Q: The target is a ubiquitin-like domain-containing protein from Digenea, possibly just one domain of it.
Target sequence: MVSMVLREVYLVVRRKKTTIHLNAKESTTVGEVKQMIEGILKVPPADQLLLKHQTEMKNEKTLASYNLNAQTARAHMPATLGLCLRDKGEF
Starting binder, a minibinder of 82 residues: MKTPKEILKEAYEKLKEGKENVYIVFRTKDGELIIVMIRPGEAAYKFLEEAAKKLEKEGDPDTPFEPIHFKLFGAKSVIPEN
Everything said here about structure and binding is what a prediction model expects, and real binding may differ. The first variant carries three mutations: I34V, R39Q and A43G. In the binder's second strand, I34 rests against the target's T19. In the loop after it, R39 leans on the target's N23, holds it with a backbone H-bond, and sits near the target's K25, another positive charge. At the start of helix 2, A43 touches the target's E8. How would these mutations change the interaction with the target?

A: They would strengthen it, by prediction, and all three are carried forward. Q39 keeps the backbone H-bond to N23 and adds one from its side chain to N23's backbone. G43 now makes a backbone H-bond to the target's Y10, while V34 has only light contact with T19 and H21. Elsewhere, the binder's E50 reaches H76 and its Y23 lets go of I40. Removing a positive charge from beside K25 probably helps, but the three mutations aren't separated.

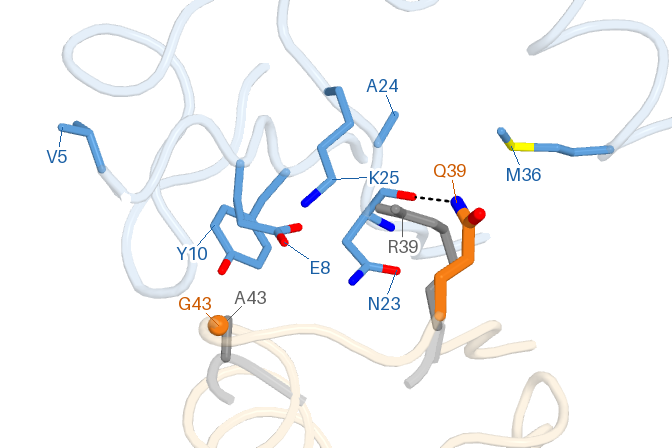
Close-up of R39Q and A43G, with the old side chains in gray, the new ones in orange and target residues including E8, Y10, N23 and K25 in blue. Here and below, any dashes link polar atoms that lie close in one sampled model; only those that persist from model to model count as bonds in the text.

Q: Next come D30Y, K54L and N82R together. D30, in a binder loop, makes a backbone H-bond to the target's K17. K54, on helix 2, lies against the target's H21. N82, at the chain's end, has no lasting contact. Would this variant be a stronger or a weaker candidate for binding the target?

A: Neither; it's predicted to be about equivalent, so the running best stays as it was. Y30 loses the bond to K17, L54 still covers H21, and R82 finds nothing to hold. The simplest inference is that these positions matter little as a group, though opposing effects could also cancel.

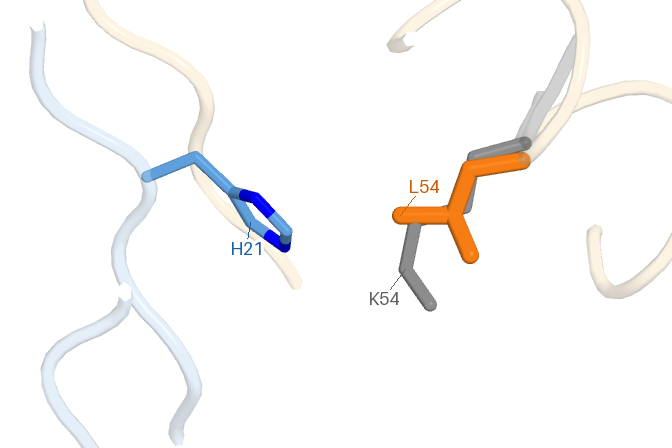
Close-up of K54L beside the target's H21.

Q: Now a single mutation, F47Y. F47 sits on helix 2, where its ring meets four target residues: Y10, H21, L22 and N23. How's binding affected?

A: Very negatively, according to the prediction, and F47 stays. Y47 keeps all four neighbors and even gains a side-chain H-bond to the backbone of L22, while the binder's Y23 regains I40. The contact list alone would not foretell such a large loss. A likely reason is that the added hydroxyl puts a polar group where a purely greasy ring is preferred.

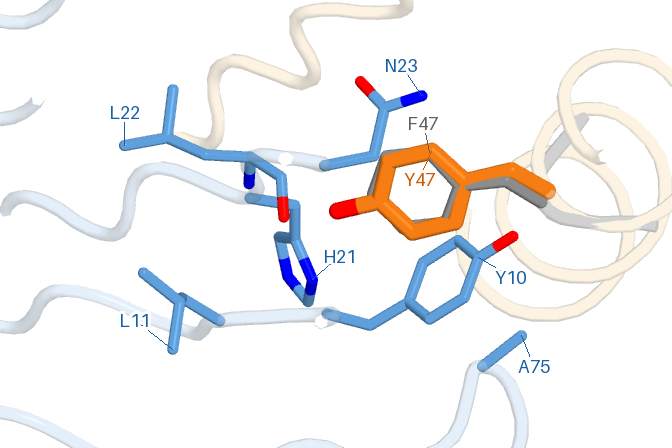
Close-up of F47Y among the target's Y10, H21, L22 and N23.

Q: The next variant combines E32R, E42Q and F47I. E32, on strand 2, touches the target's T19 and H-bonds to it. E42, in the loop before helix 2, rests on the target's M4 and L6. F47 has the four neighbors just described. Is binding to the target preserved, improved, or reduced?

A: Reduced, and by a wide margin in the predictions; none of the three is kept. R32 moves to K17 and comes near R14, both positive target residues. Q42 has only slight contact with E8. I47 keeps Y10 and N23 but loses H21 and L22, and Q39's backbone H-bond to N23 disappears. Repulsion at 32 and a smaller, non-aromatic side chain at 47 could both contribute, but their shares can't be told apart.

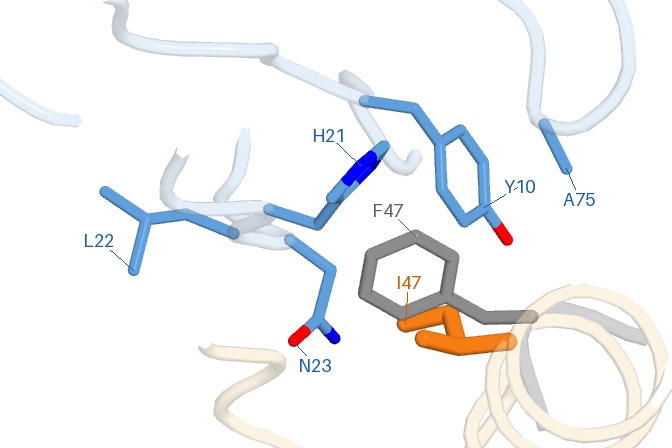
Close-up of F47I near the target's Y10, H21, L22 and N23.

Q: Then L33E, A51I and P80M. L33 is on strand 2, where its backbone pairs with the target's K17 and T19. A51, on helix 2, and P80, near the chain's end, have no lasting contact. Verdict on this variant?

A: Beneficial, as modelled, and all three mutations join the running best. E33 keeps the same backbone pairing, I51 now covers the target's H21, and M80 still touches nothing. G43 adds a backbone H-bond to E8, although I35 loses I20 and M37 loses I40. The likely gains are a negative charge near K17 and a larger greasy side chain against H21, but this variant doesn't isolate either.

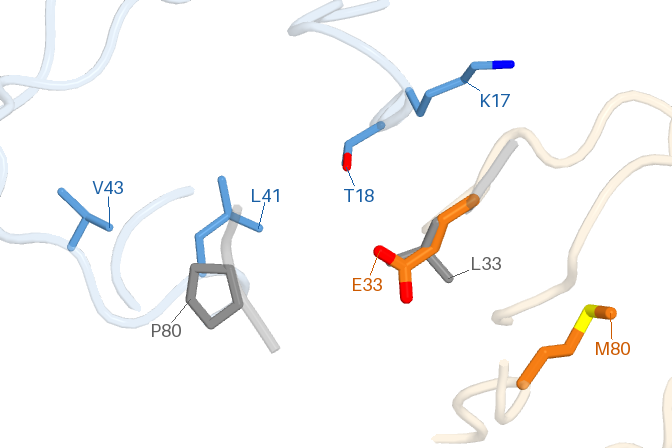
Close-up of L33E and P80M, with the target's K17, T18, L41 and V43.

Q: The next mutation is A44E. A44 lies early in helix 2 and makes only light contact with the target's E8 and Y10. Explain how the change affects binding to the target.

A: It erodes binding, by prediction, so A44 stays. E44 settles against nothing on the target, and the neighboring G43 loses its backbone H-bond to E8. M37 does regain I40, but that doesn't make up for it. The probable problem is a larger, negative side chain placed close to E8, which is also negative.

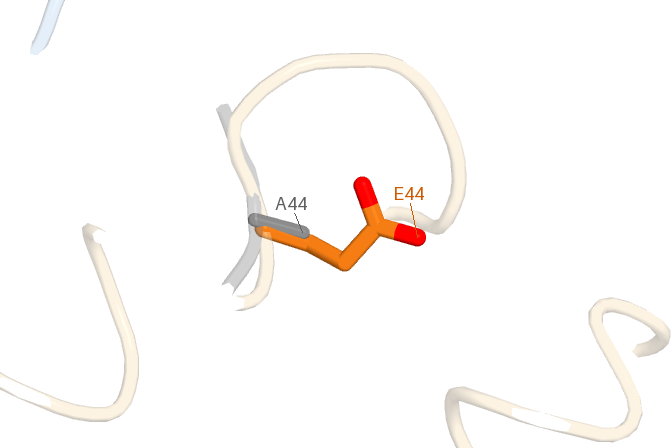
Close-up of A44E, with no target residue close enough to be drawn.

Q: Now Q39V. Q39 holds the target's N23 twice, through its own backbone and through its side chain, which H-bonds to N23's backbone. How would Q39V change the interaction with the target?

A: It's expected to weaken it, and Q39 is retained. V39 keeps only the backbone H-bond. Several greasy contacts appear on the strands, from Y23 and M37 to I40 and from I35 to I20, while E32 loses its contact with T19, V36 loses H21 and F47 loses N23. The likely cause is that valine has no polar group to replace the lost side-chain bond.

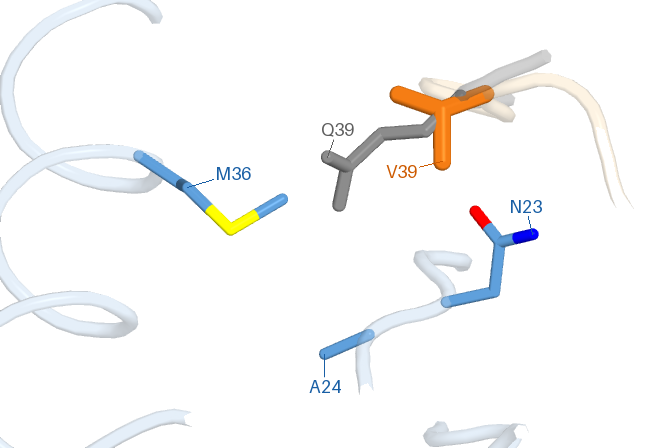
Close-up of Q39V beside the target's N23, A24 and M36.

Q: F73W changes a residue on helix 3, where F73 touches the target's G39. Would the F73W variant be a stronger or a weaker candidate for binding the target?

A: Neither; the two look equivalent in the predictions, and F73 remains in the running best. W73 no longer meets the target. Small shifts go both ways: A44 gains a backbone H-bond to Y10, I35 reaches I20 and K46 reaches H76, while E32, V36 and M37 lose contacts with T19, H21 and L22. This suggests that the touch on G39 adds little.

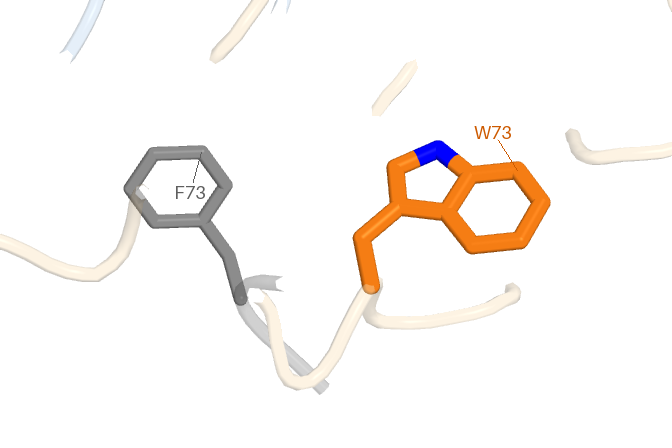
Close-up of F73W, the old binder laid onto the new pose, with no target residue close enough to be drawn.

Q: I51M is next. I51, on helix 2, covers the target's H21. How's binding affected by I51M?

A: Negatively, the model suggests, so I51 stays. M51 still covers H21. I35 gains I20 and M37 gains I40, while E50 lets go of A75. Those contacts don't explain the loss: both side chains are greasy and similar in size, so the cause is left open.

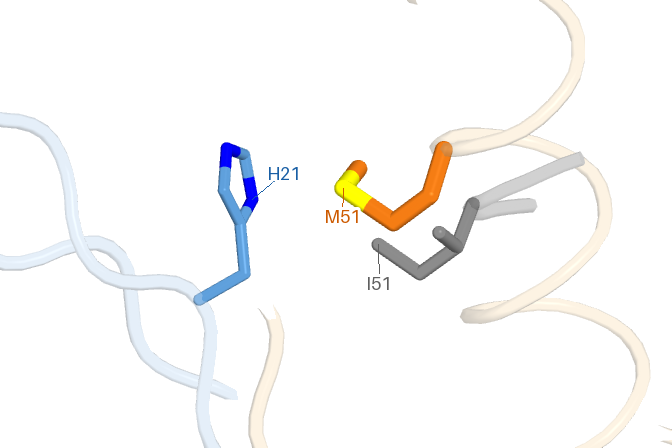
Close-up of I51M beside the target's H21.

Q: Next, I35V, E49L and K54E together. I35, on strand 2, pairs through its backbone with the target's T19 and H21 and sets its side chain on I40. On helix 2, E49 has no lasting contact and K54 lies against H21. Is binding to the target preserved, improved, or reduced?

A: Reduced, by prediction, and none of the three is adopted. V35 keeps all of I35's contacts and L49 still has none, but E54 loses H21. Away from these sites, E32 no longer rests on T19 and G43 loses its H-bond to E8, while M37 gains I40. The reversed charge at 54 is one possible reason, but the variant can't single it out.

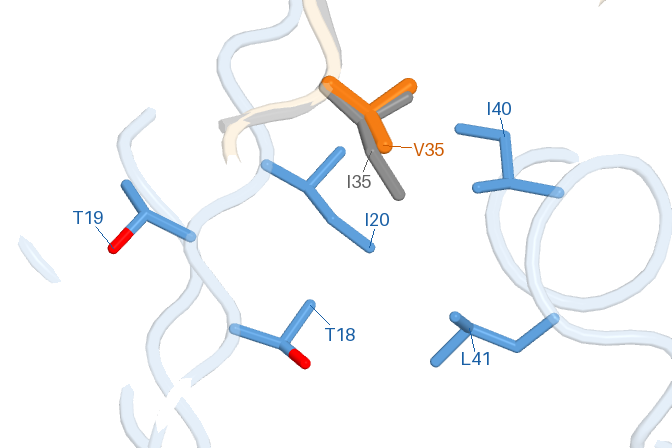
Close-up of I35V, with the target's T18, T19, I20, I40 and L41.

Q: D30V, E33H and F47N come as a set. D30 makes its backbone H-bond to the target's K17, E33 pairs through its backbone with K17 and T19, and F47 touches Y10, H21, L22 and N23. Verdict on this variant?

A: Strongly detrimental, as computed, and all three are dropped. N47 keeps only Y10 of its four neighbors. V30 is left with a faint contact to K17, while H33 keeps its pairing. E32 swaps its hold on T19 for contact with K17, and G43 loses E8, despite new contacts from Y23 to I40 and I35 to I20. The likeliest contributor is the small, polar side chain at 47, though the other two mutations may add to the damage.

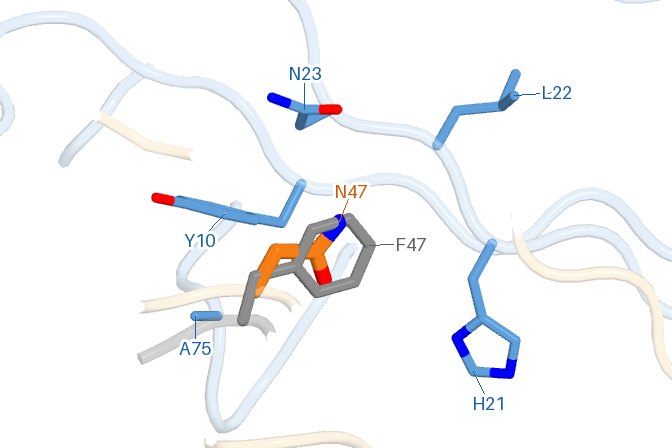
Close-up of F47N near the target's Y10, H21, L22 and N23.

Q: E33D shortens the acidic side chain on strand 2, whose backbone pairs with the target's K17 and T19. Explain how it changes binding to the target.

A: It leaves predicted binding about as it is, and the running best keeps E33. D33 has the same backbone pairing. I35 gains I20 and G43 loses its H-bond to E8. Both residues carry a negative charge near K17, which probably explains why they are interchangeable here.

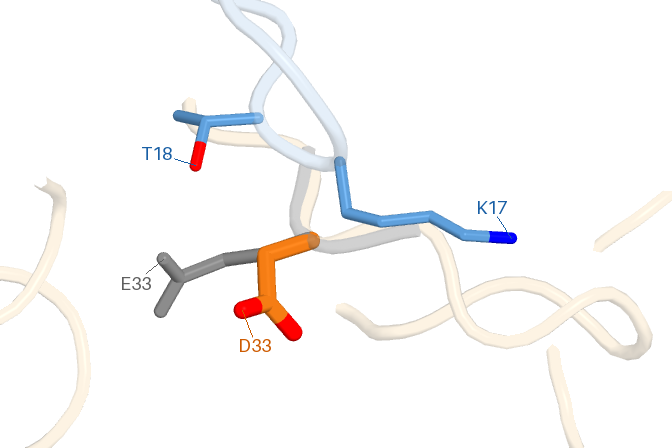
Close-up of E33D beside the target's K17 and T18.

Q: K46E reverses a charge on helix 2, where K46 rests on the target's A75. How would K46E change the interaction with the target?

A: It likely wouldn't change it, so K46 simply stays. E46 rests on A75 just as lysine does, and no other contact shifts. A75 is uncharged, which may be why the sign of the charge matters little.

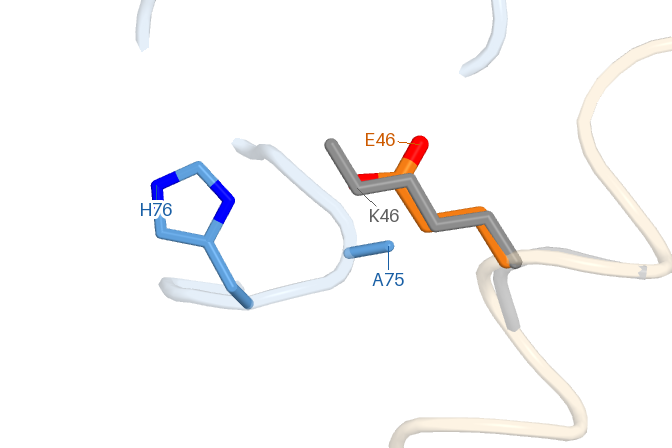
Close-up of K46E beside the target's A75 and H76.

Q: The next variant carries I51L, F70V and F73Y. I51 covers the target's H21 from helix 2, while F70 and F73 on helix 3 both touch G39. Would it be a stronger or a weaker candidate for binding the target?

A: Weaker, the predictions say, and none of it is kept. L51 still covers H21, but V70 and Y73 both lose G39. A44 gains a backbone H-bond to Y10, I35 gains I20 and K46 gains H76; E32, V36 and M37 give up T19, H21 and L22. Much the same shifts came with F73W, which was neutral, so they don't explain this loss, and no single mutation can be blamed.

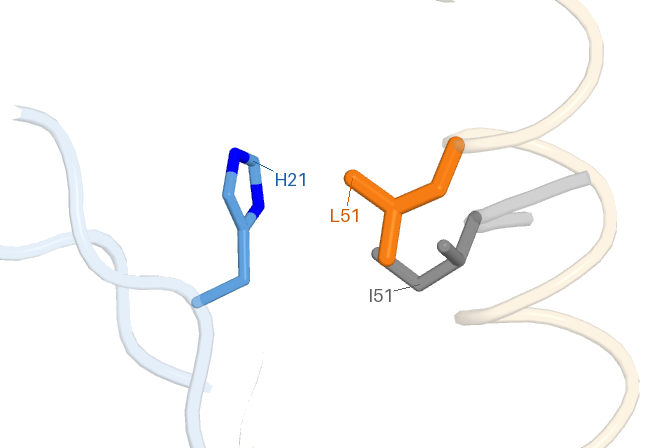
Close-up of I51L beside the target's H21.

Q: E32G removes a whole side chain from strand 2. E32 forms a salt bridge with the target's R14 and both touches and H-bonds to T19. How's binding affected by E32G?

A: Negatively, by prediction, and E32 is retained. G32 has only a slight contact with K17, and G43 loses its H-bond to E8. Y23 and M37 gain I40 and I35 gains I20, yet the balance is still a loss. The likely reason is that glycine has no negative charge to offer R14.

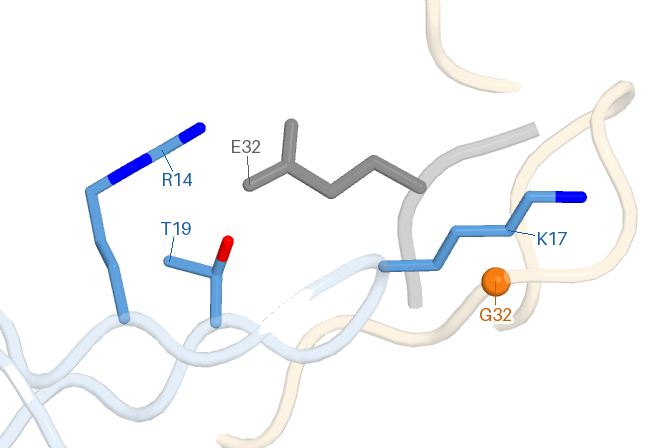
Close-up of E32G near the target's R14, K17 and T19.

Q: M80P puts back the starting design's residue near the end of the chain, where M80 has no lasting contact with the target. Is binding to the target preserved, improved, or reduced following M80P?

A: Improved, in the model's view, and P80 goes into the running best. P80 touches the target no more than M80 does. At a distance, I35 gains I20, M37 trades L22 for I40 and A44 gains a backbone H-bond to Y10, while F47 loses N23 and E50 loses A75. These mixed shifts don't clearly explain the gain. It does suggest that P80M was not what helped when it arrived with L33E and A51I.

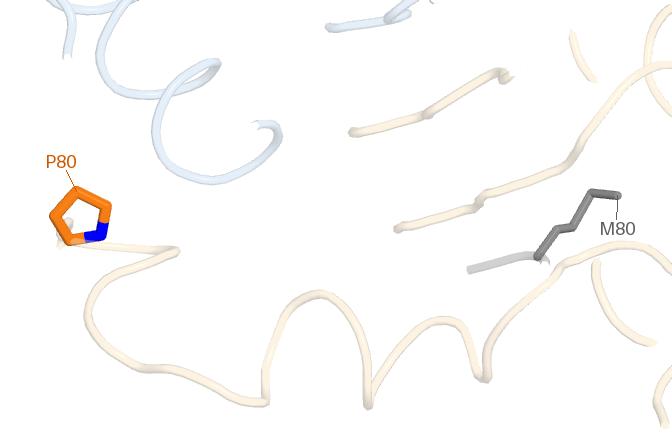
Close-up of M80P, the old binder laid onto the new pose, with no target residue close enough to be drawn.

Q: Q39F returns to the loop residue that holds the target's N23 through both backbone and side chain. Verdict on Q39F?

A: Detrimental, as predicted, so Q39 stays. F39 keeps the backbone H-bond and spreads over N23 and M36, and I38 and Y23 gain L22 and I40. The side-chain H-bond to N23 is gone, though, as are E32's H-bond to T19 and V36's contact with H21. As with Q39V, losing the polar side chain probably costs more than the added greasy contact returns.

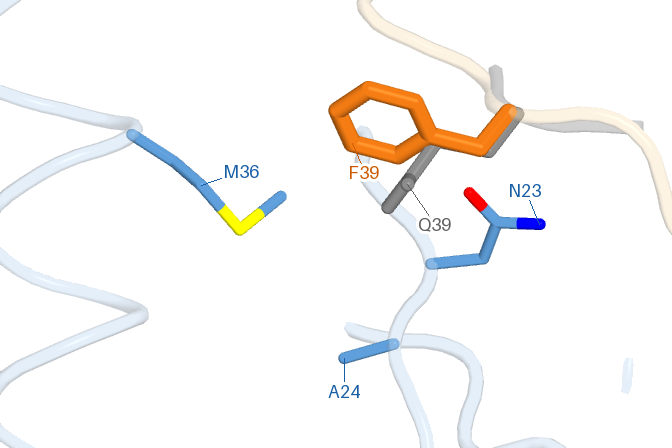
Close-up of Q39F beside the target's N23, A24 and M36.

Q: V36T, Q39M and F47W are made together. V36, on strand 2, rests on the target's H21. Q39 holds N23 as before. F47 now touches Y10, H21, L22, A75 and P78. Explain how this variant changes binding to the target.

A: It erodes predicted binding badly, and all three mutations are rejected. T36 gains an H-bond to H21, and W47 keeps every neighbor of F47 and adds N23. M39, however, loses the side-chain H-bond, E42 loses a backbone H-bond to E8, and I35 and M37 lose I20 and I40. Tryptophan may simply be too large for this site, but the mutations aren't separated.

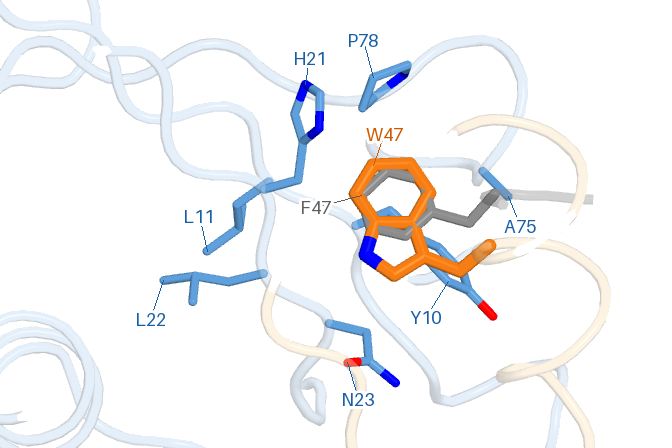
Close-up of F47W among the target's Y10, H21, L22, N23, A75 and P78.

Q: Which design is the overall best, and how does it differ from the start?

A: It's the M80P variant, predicted to be far better than the starting design. It carries I34V, R39Q, A43G, L33E and A51I, with the original P80 back in place.
Final sequence: MKTPKEILKEAYEKLKEGKENVYIVFRTKDGEEVIVMIQPGEGAYKFLEEIAKKLEKEGDPDTPFEPIHFKLFGAKSVIPEN

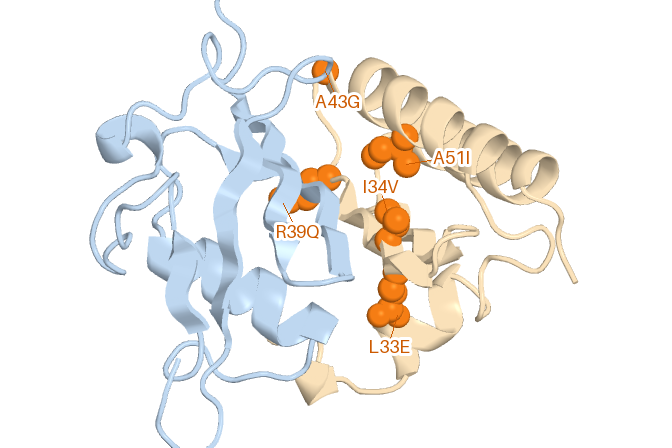
The whole final complex, with the target in pale blue, the binder in pale orange and the side chains that differ from the start as orange spheres.

Q: What does this target want from a binder?

A: The predictions favor a binder strand that pairs through its backbone with the target's K17, T19 and H21, with greasy side chains such as I35 and M37 facing I20 and I40. Helix 2 then brings F47 to Y10, H21, L22, A75 and P78. Position 47 looks the least forgiving: tyrosine alone is far worse, and isoleucine, asparagine and tryptophan each appear in variants that fare just as badly. Keep phenylalanine there.

Position 39 favors glutamine, whose side chain H-bonds to N23's backbone. Valine and phenylalanine are each worse alone, and methionine appears only in a losing set. Position 32 wants glutamate, facing R14 and T19; glycine is worse, and arginine fails in company. At 33 an acid suits the site near K17, with glutamate and aspartate equivalent, though glutamate's own gain was never isolated. Isoleucine is the favored residue at 51: methionine is worse alone, and leucine was tried only in a losing set.

Where helix 2 begins, near E8 and Y10, keep side chains small: A44E is worse, while the benefit of G43 remains bundled with other mutations. Proline is preferred over methionine at 80, for reasons the contacts don't show. Positions 46 and 73 tolerate the single mutations tried, K46E and F73W.

What to avoid, then, is extra positive charge near R14, K17 and K25, negative charge beside E8, and any replacement of F47. A longer contact list is no guarantee either, since several variants gain contacts and are still predicted to bind less well.